# A minibinder against a Trm112 family protein

A loop leucine stood out in this binding site, with binder side chains from a helix, a loop and neighboring strands gathered around it. It belonged to the target, a Trm112 family protein from Nitrososphaerota, whose sequence here may represent a single domain. The binder was an 88-residue miniprotein.

Target sequence: MNKKMIDMLVCPIDKQFPLELHEVKSKQEAILEGVLFCSKCSRFYPIIEEIPIMLPDELRDKKQDMDFLEKNKQKLPQKIIKDAKPWHL

Starting binder: QERKKRKIRELLKVVREIRREAKAASGGSSSDAAVFLLPYAVAGRFLEEPGFFIRRFDFMGVPMAIVVREKSRDLAERYMDAFERFIQ

Predicted starting complex, target first:
Amino acid sequence: MNKKMIDMLVCPIDKQFPLELHEVKSKQEAILEGVLFCSKCSRFYPIIEEIPIMLPDELRDKKQDMDFLEKNKQKLPQKIIKDAKPWHL
Amino acid sequence: QERKKRKIRELLKVVREIRREAKAASGGSSSDAAVFLLPYAVAGRFLEEPGFFIRRFDFMGVPMAIVVREKSRDLAERYMDAFERFIQ
């Protein structure tokens, strides 16, 4: 995901803008891995292989999301790792 | 439930494949190319911005949008046409 895309994205659940961007792995302006975080509902949306996975809860894959959080727990804030929705570590 | 998870993974796999094709076609200037999914209800900002192309599709009862950032309308439509063929 290009960093500038944050200006176009809202929370898919409540339309909150802006979303918080948390970079985990980047190359120049491209975010390879990271998190978009909604400060209103506390939902997180992983960025994997440069694609933000901005799906509503019913389309989320819990195992994939939990594996992503575990993999990146040292690089992400505790409000995401321990308190985010729809699930956390 | 496992059938649902498999369909979601297949959908995301298709999006990744189209993104790789768009990136390759742009000669490696990949930071400007974007292909992604979000609920159609929150895709409205992209309807108002030049260089973004959007198509609605229904997935498992949820109205979704595929969004493509591309300089060429013809290329963007080719990617979205390919996406629609994959999901039928």

All structures were generated by computer, and the effects on binding were predicted from them, not measured.

The leucine was target L59. Nearby loops presented target E50, I51, I53 and P12, while a helix supplied target M5 and M8. Below, residues belong to the binder unless labeled as the target's. Each mutant was made from and compared with the template, the best design up to that point.

## The first two helices

V15A shortened a valine in helix 1 that only grazed target I51. With this replacement, the binder was predicted to bind less avidly, and the template was kept. Alanine still brushed the isoleucine, so the contacts explained little, although the smaller side chain may have covered it less well.

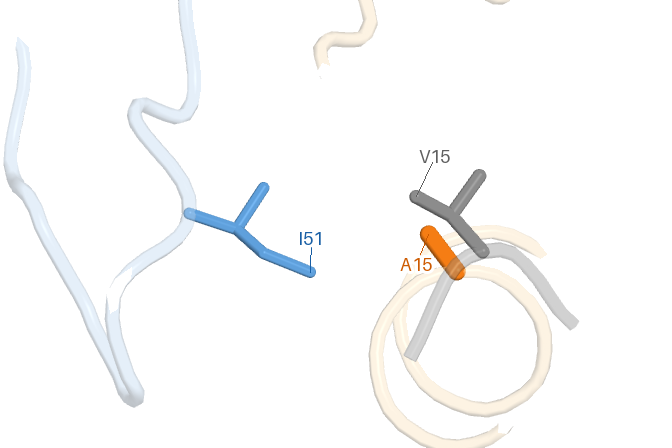
V15A beside target I51, with the old side chain gray, the new one orange and the target residue blue. The close-ups each come from a single predicted structure, whose polar contacts are dashed; the description keeps to bonds found in a majority of the models.

L47E replaced a leucine in helix 2 that had no consistent contact with the target. The short version was likely better binding, and this mutant became the template. Glutamate did not engage the target either, and F52 lost its contact with target M5. The contacts did not account for the gain, though a charged residue may have suited the binder's own surface.

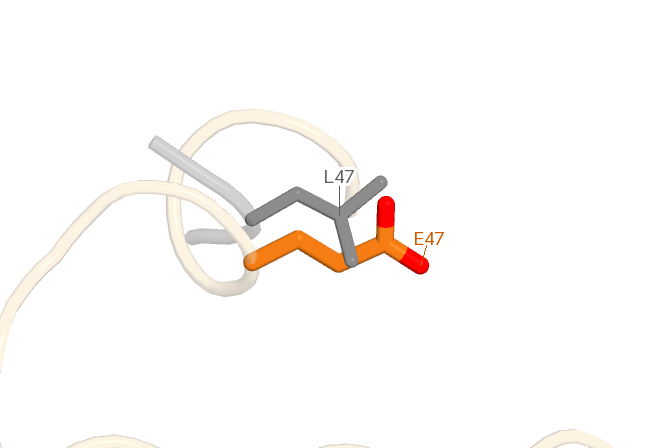
L47E, with no target residue close enough to be drawn.

## Around target I53 and L59

L12Q+M60L changed a helix 1 leucine that lay against target I53 and a loop methionine that lay against target L59. The computed effect on binding was favorable, and both replacements were carried forward. Q12 kept the I53 contact and added a hydrogen bond to target Q64, while L60 still met target L59. Glutamine can offer both a nonpolar stem and a polar tip, which plausibly helped, but neither replacement was tested alone.

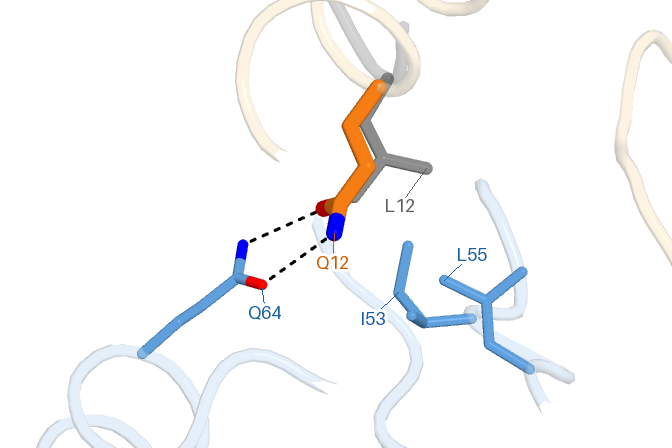
L12Q with target I53, L55 and Q64.

V62E put an acid in strand 3, where valine had rested against target E58 and L59. Here the replacement sharply lowered predicted binding and was discarded. The mutant could not be placed reliably on the target. A carboxylate would probably have been repelled by target E58 and poorly hydrated beside the leucine.

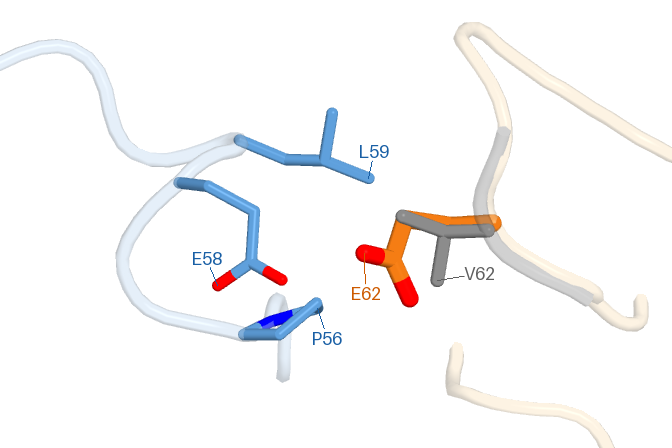
V62E with target P56, E58 and L59.

## The loop and strand after helix 1

S31E altered a loop serine that only skimmed target N2 and A30. Carrying it, the binder was essentially unchanged in predicted binding, and serine was retained. Glutamate made similarly faint contacts with target N2, Q28 and E29. This peripheral position probably left enough room and water for a charge.

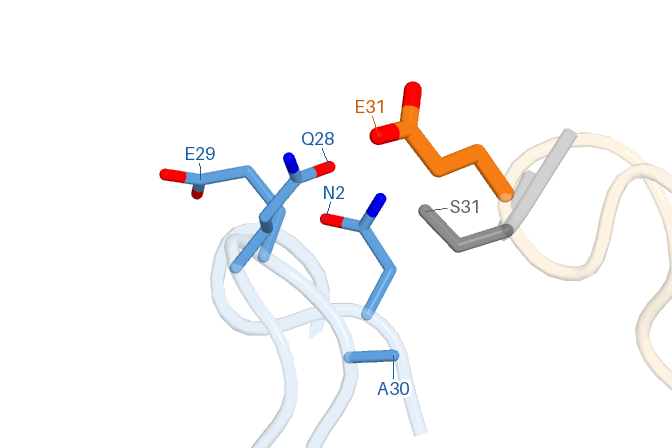
S31E with target N2, Q28, E29 and A30.

P39M replaced a proline in strand 1 that sat against target P12 and P56. In this mutant, the modelled hold on the target was much weaker, so proline stayed. Methionine kept only the P56 contact, and F36 lost touch with target L9. The compact, rigid ring had probably fitted target P12 and shaped the strand in a way that a flexible chain could not.

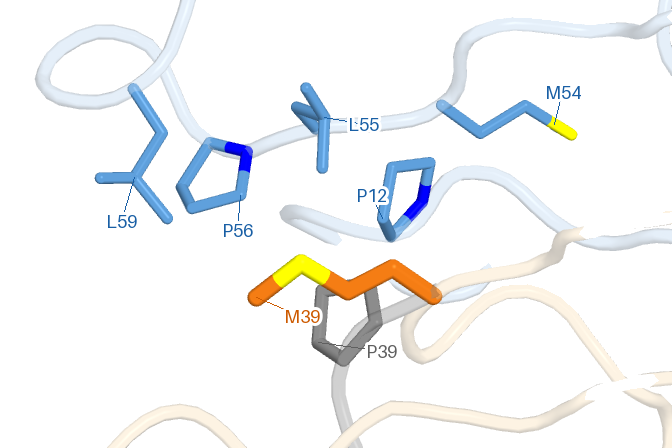
P39M with target P12, M54, L55, P56 and L59.

## Facing target D7 to K15

R45N shortened an arginine in helix 2 that hydrogen-bonded to the backbone of target D7 and leaned on target M8. The binder was then expected to bind far less avidly, and the mutant was dropped. No dependable bound arrangement emerged. Asparagine was presumably too short to reach that backbone while also covering the methionine.

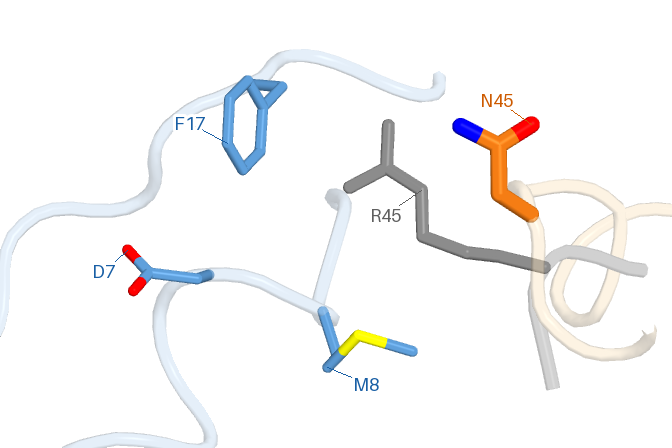
R45N, laid onto the earlier design's pose, with target D7, M8 and F17.

V42A trimmed a loop valine nestled among target V10, P12 and K15. The outcome was likely worse binding, and the template stood. Of those partners, alanine kept only P12. A41 gained a backbone hydrogen bond to target K15, and R45 reached target V10 and F17, but these additions apparently did not make up for the valine's close fit.

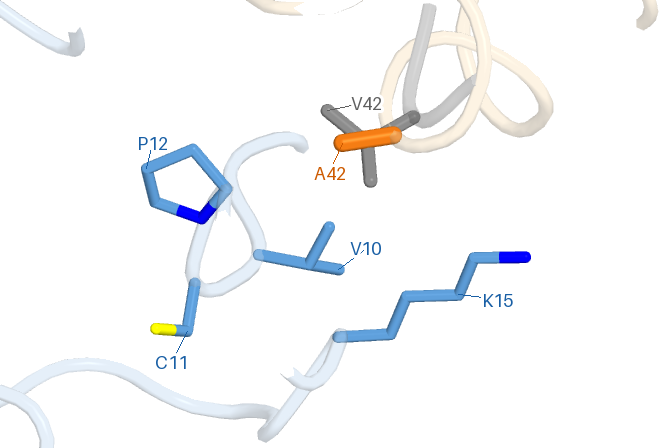
V42A with target V10, C11, P12 and K15.

## Along target E50 to M54

V15A+R19H changed two residues in helix 1. In this template both rested on target I51, and R19 also lay along target E50 and formed a salt bridge with it. The computed verdict on binding was unfavorable, and neither was kept. A15 barely reached the isoleucine, while H19 retained both partners but traded the salt bridge for a hydrogen bond. Mostly uncharged histidine may suit glutamate less well, but V15A had already fared worse alone, leaving the share of R19H uncertain.

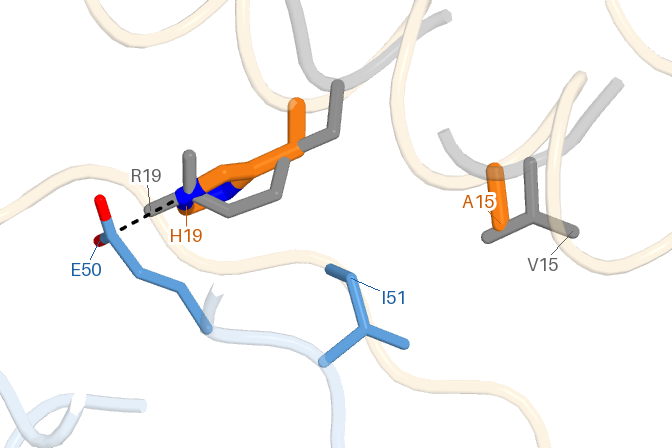
R19H and V15A with target E50 and I51.

L38W enlarged a strand 1 leucine that lightly touched target M54. Here the replacement greatly reduced predicted binding and was rejected. Tryptophan pressed against the methionine, but the binder shifted. K5, Y40 and V67 gained contacts with target L59, P12 and M5, respectively. Meanwhile Q12 lost its hydrogen bond to target Q64, R19 left target I51, and V42 left target V10. The bulky ring seemed to have won its contact by displacing better ones.

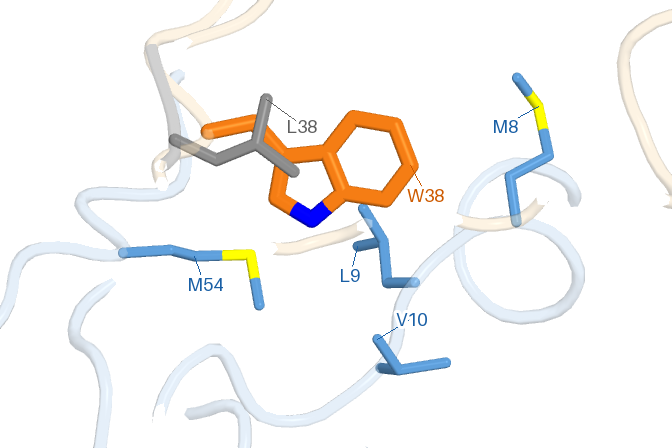
L38W with target M8, L9, V10 and M54.

## Strand 1 and the flanking helices

S31E+F36I combined a replacement of the serine near target N2 and A30 with one of a strand 1 phenylalanine that spanned target M5, L9 and P52. Carrying both, the binder was severely impaired in predicted binding, and the template remained. E31 skimmed target N2 and E29. I36 kept target M5 and P52 but lost L9, while L37 gained target L55. Because S31E alone had been neutral, the likelier cause was F36I, whose side chain lacked the ring's reach.

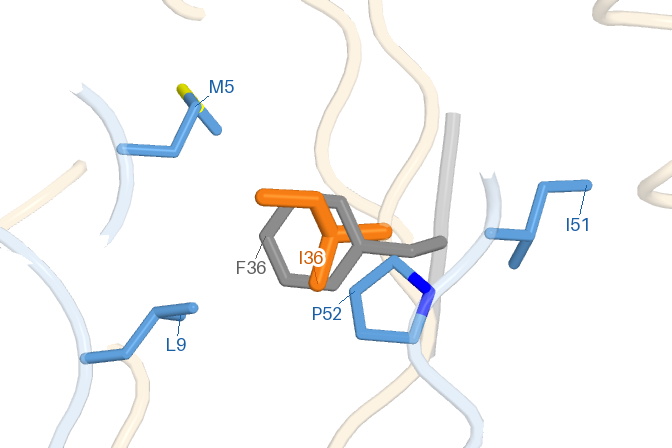
F36I with target M5, L9, I51 and P52.

R19H+M64V replaced the arginine on target E50 and I51 together with a strand 3 methionine that touched target L59. In this mutant, the computed hold was far weaker, and both replacements were set aside. H19 kept the I51 contact and a hydrogen bond to target E50, without the salt bridge, and V64 had no lasting contact. L37 and L38 gained target L55 and M54, but R16, P39 and V42 lost target I51, P56 and K15, respectively. Either shortened side chain could have loosened the fit.

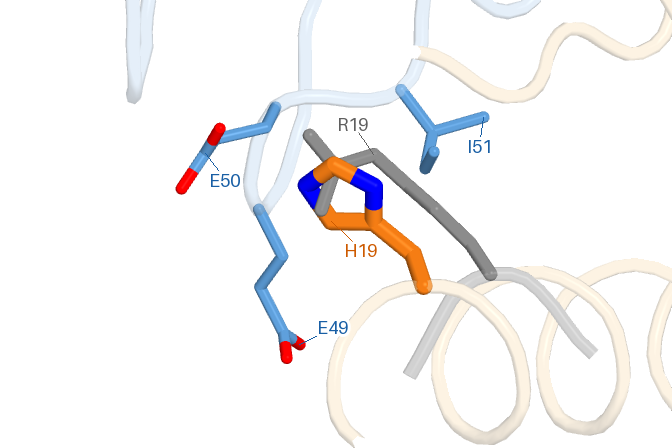
R19H with target E49, E50 and I51.

A41T+F46K changed a loop alanine that brushed target K15 and a helix 2 phenylalanine that covered target M8 and L9. With this pair, the binder was predicted to bind much less avidly, and it was not adopted. Its position on the target was too uncertain to read contacts from. Placing a charge on a nonpolar patch was a plausible cause, although a contribution from threonine could not be excluded.

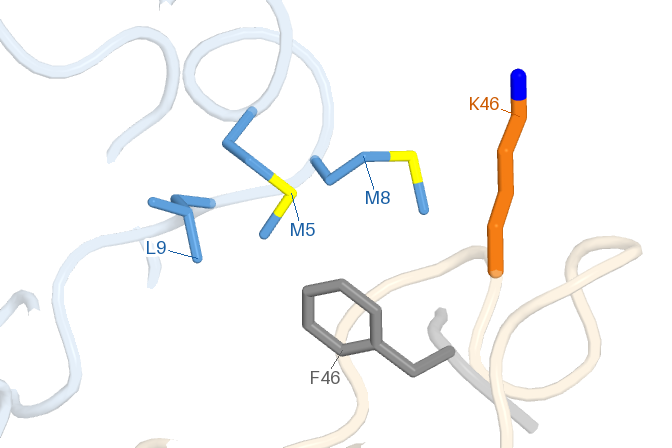
F46K, laid onto the earlier design's pose, with target M5, M8 and L9.

## Helix 1 and the central contacts

K5L+V14A replaced two helix 1 residues, neither in regular contact with the target. In short, better binding was likely, and this mutant became the template. L5 settled against target D61, while A14 made no persistent contact. R9 also gained target D61 and L38 gained target M54, although P39 lost target P56. The helix may have seated better near the aspartate, but the two replacements could not be credited separately.

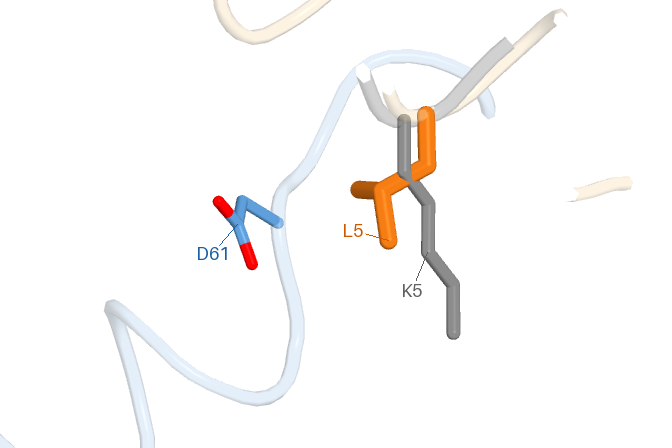
K5L with target D61.

V42A was then made in the new template, where valine still met target V10, P12 and K15. The predicted effect was again unfavorable, and valine was kept. Alanine only grazed target V10, C11 and P12. R16, S31 and R45 gained contacts with target E49, N2 and F17, while R9, L38 and F52 lost target D61, M54 and M8, respectively. A loss in both backgrounds suggested that this hollow needed more than a methyl group.

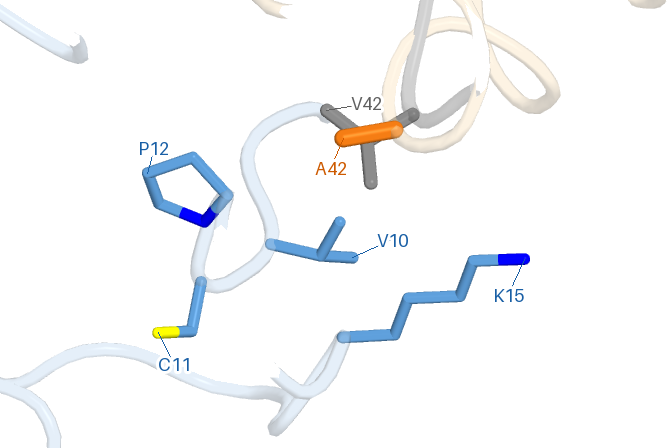
V42A in the newer template, with target V10, C11, P12 and K15.

R19H+F36I replaced the arginine paired with target E50 and resting on I51, along with the phenylalanine over target M5, L9 and P52. Here the pair lowered predicted binding and was discarded. H19 touched both partners without a salt bridge, and I36 kept only target M5. F52 gained target M5, while L38 lost target M54. Reduced nonpolar coverage and the missing charge pair may both have mattered, but R19H was never tested alone.

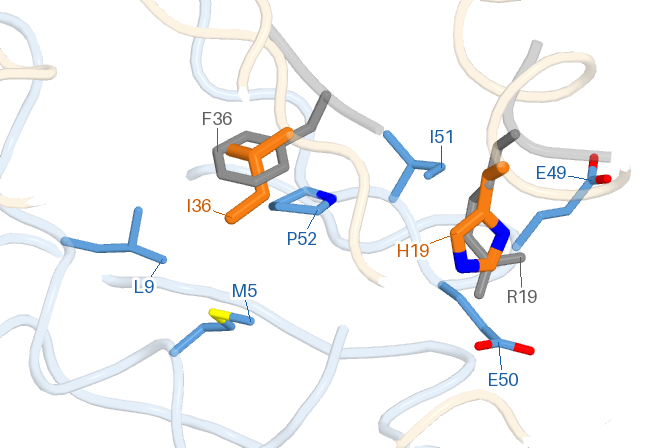
F36I and R19H with target M5, L9, E49, E50, I51 and P52.

## The assembled interface

The best design carried K5L+L12Q+V14A+L47E+M60L. It was predicted to bind far better than the starting binder, and its interface was modelled with confidence.

Final binder: QERKLRKIRELQKAVREIRREAKAASGGSSSDAAVFLLPYAVAGRFEEEPGFFIRRFDFLGVPMAIVVREKSRDLAERYMDAFERFIQ

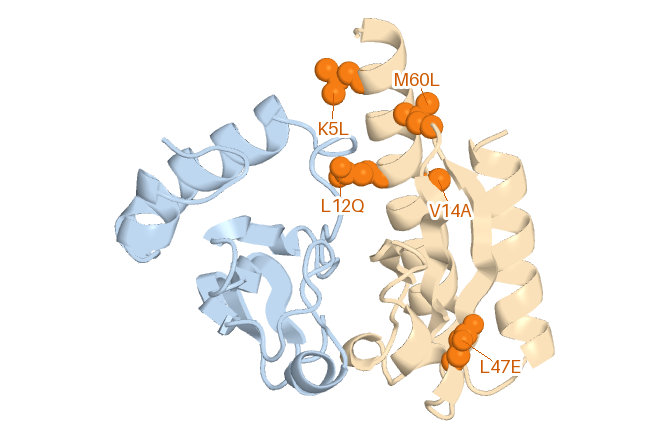
The final complex, with the target pale blue, the binder pale orange and the side chains that differ from the start shown as orange spheres.

The predictions favored a closely fitted nonpolar center. Target L59 was surrounded by I8, F59, L60, V62 and M64. Aromatic F36 and F46 covered the patch around target M5, M8 and L9, with the long R45 beside target M8. Compact P39 and V42 suited the loop around target P12, and V15 suited target I51.

Around that center, the favored design had polar side chains long enough to reach their partners: Q12 to target Q64, R9 to target D61, and R19 and K23 to target E50. Evidence for these individual positions was less direct, as it was for L5 and L60. Position 31 tolerated serine or glutamate, and position 47 favored glutamate over leucine.

The predictions argued against an acid at position 62, a bulky ring at 38, a flexible chain at 39, shorter residues at 15, 42 or 45 and, less directly, loss of the rings at 36 and 46. New contacts were not in themselves favored when they came at the expense of the existing fit.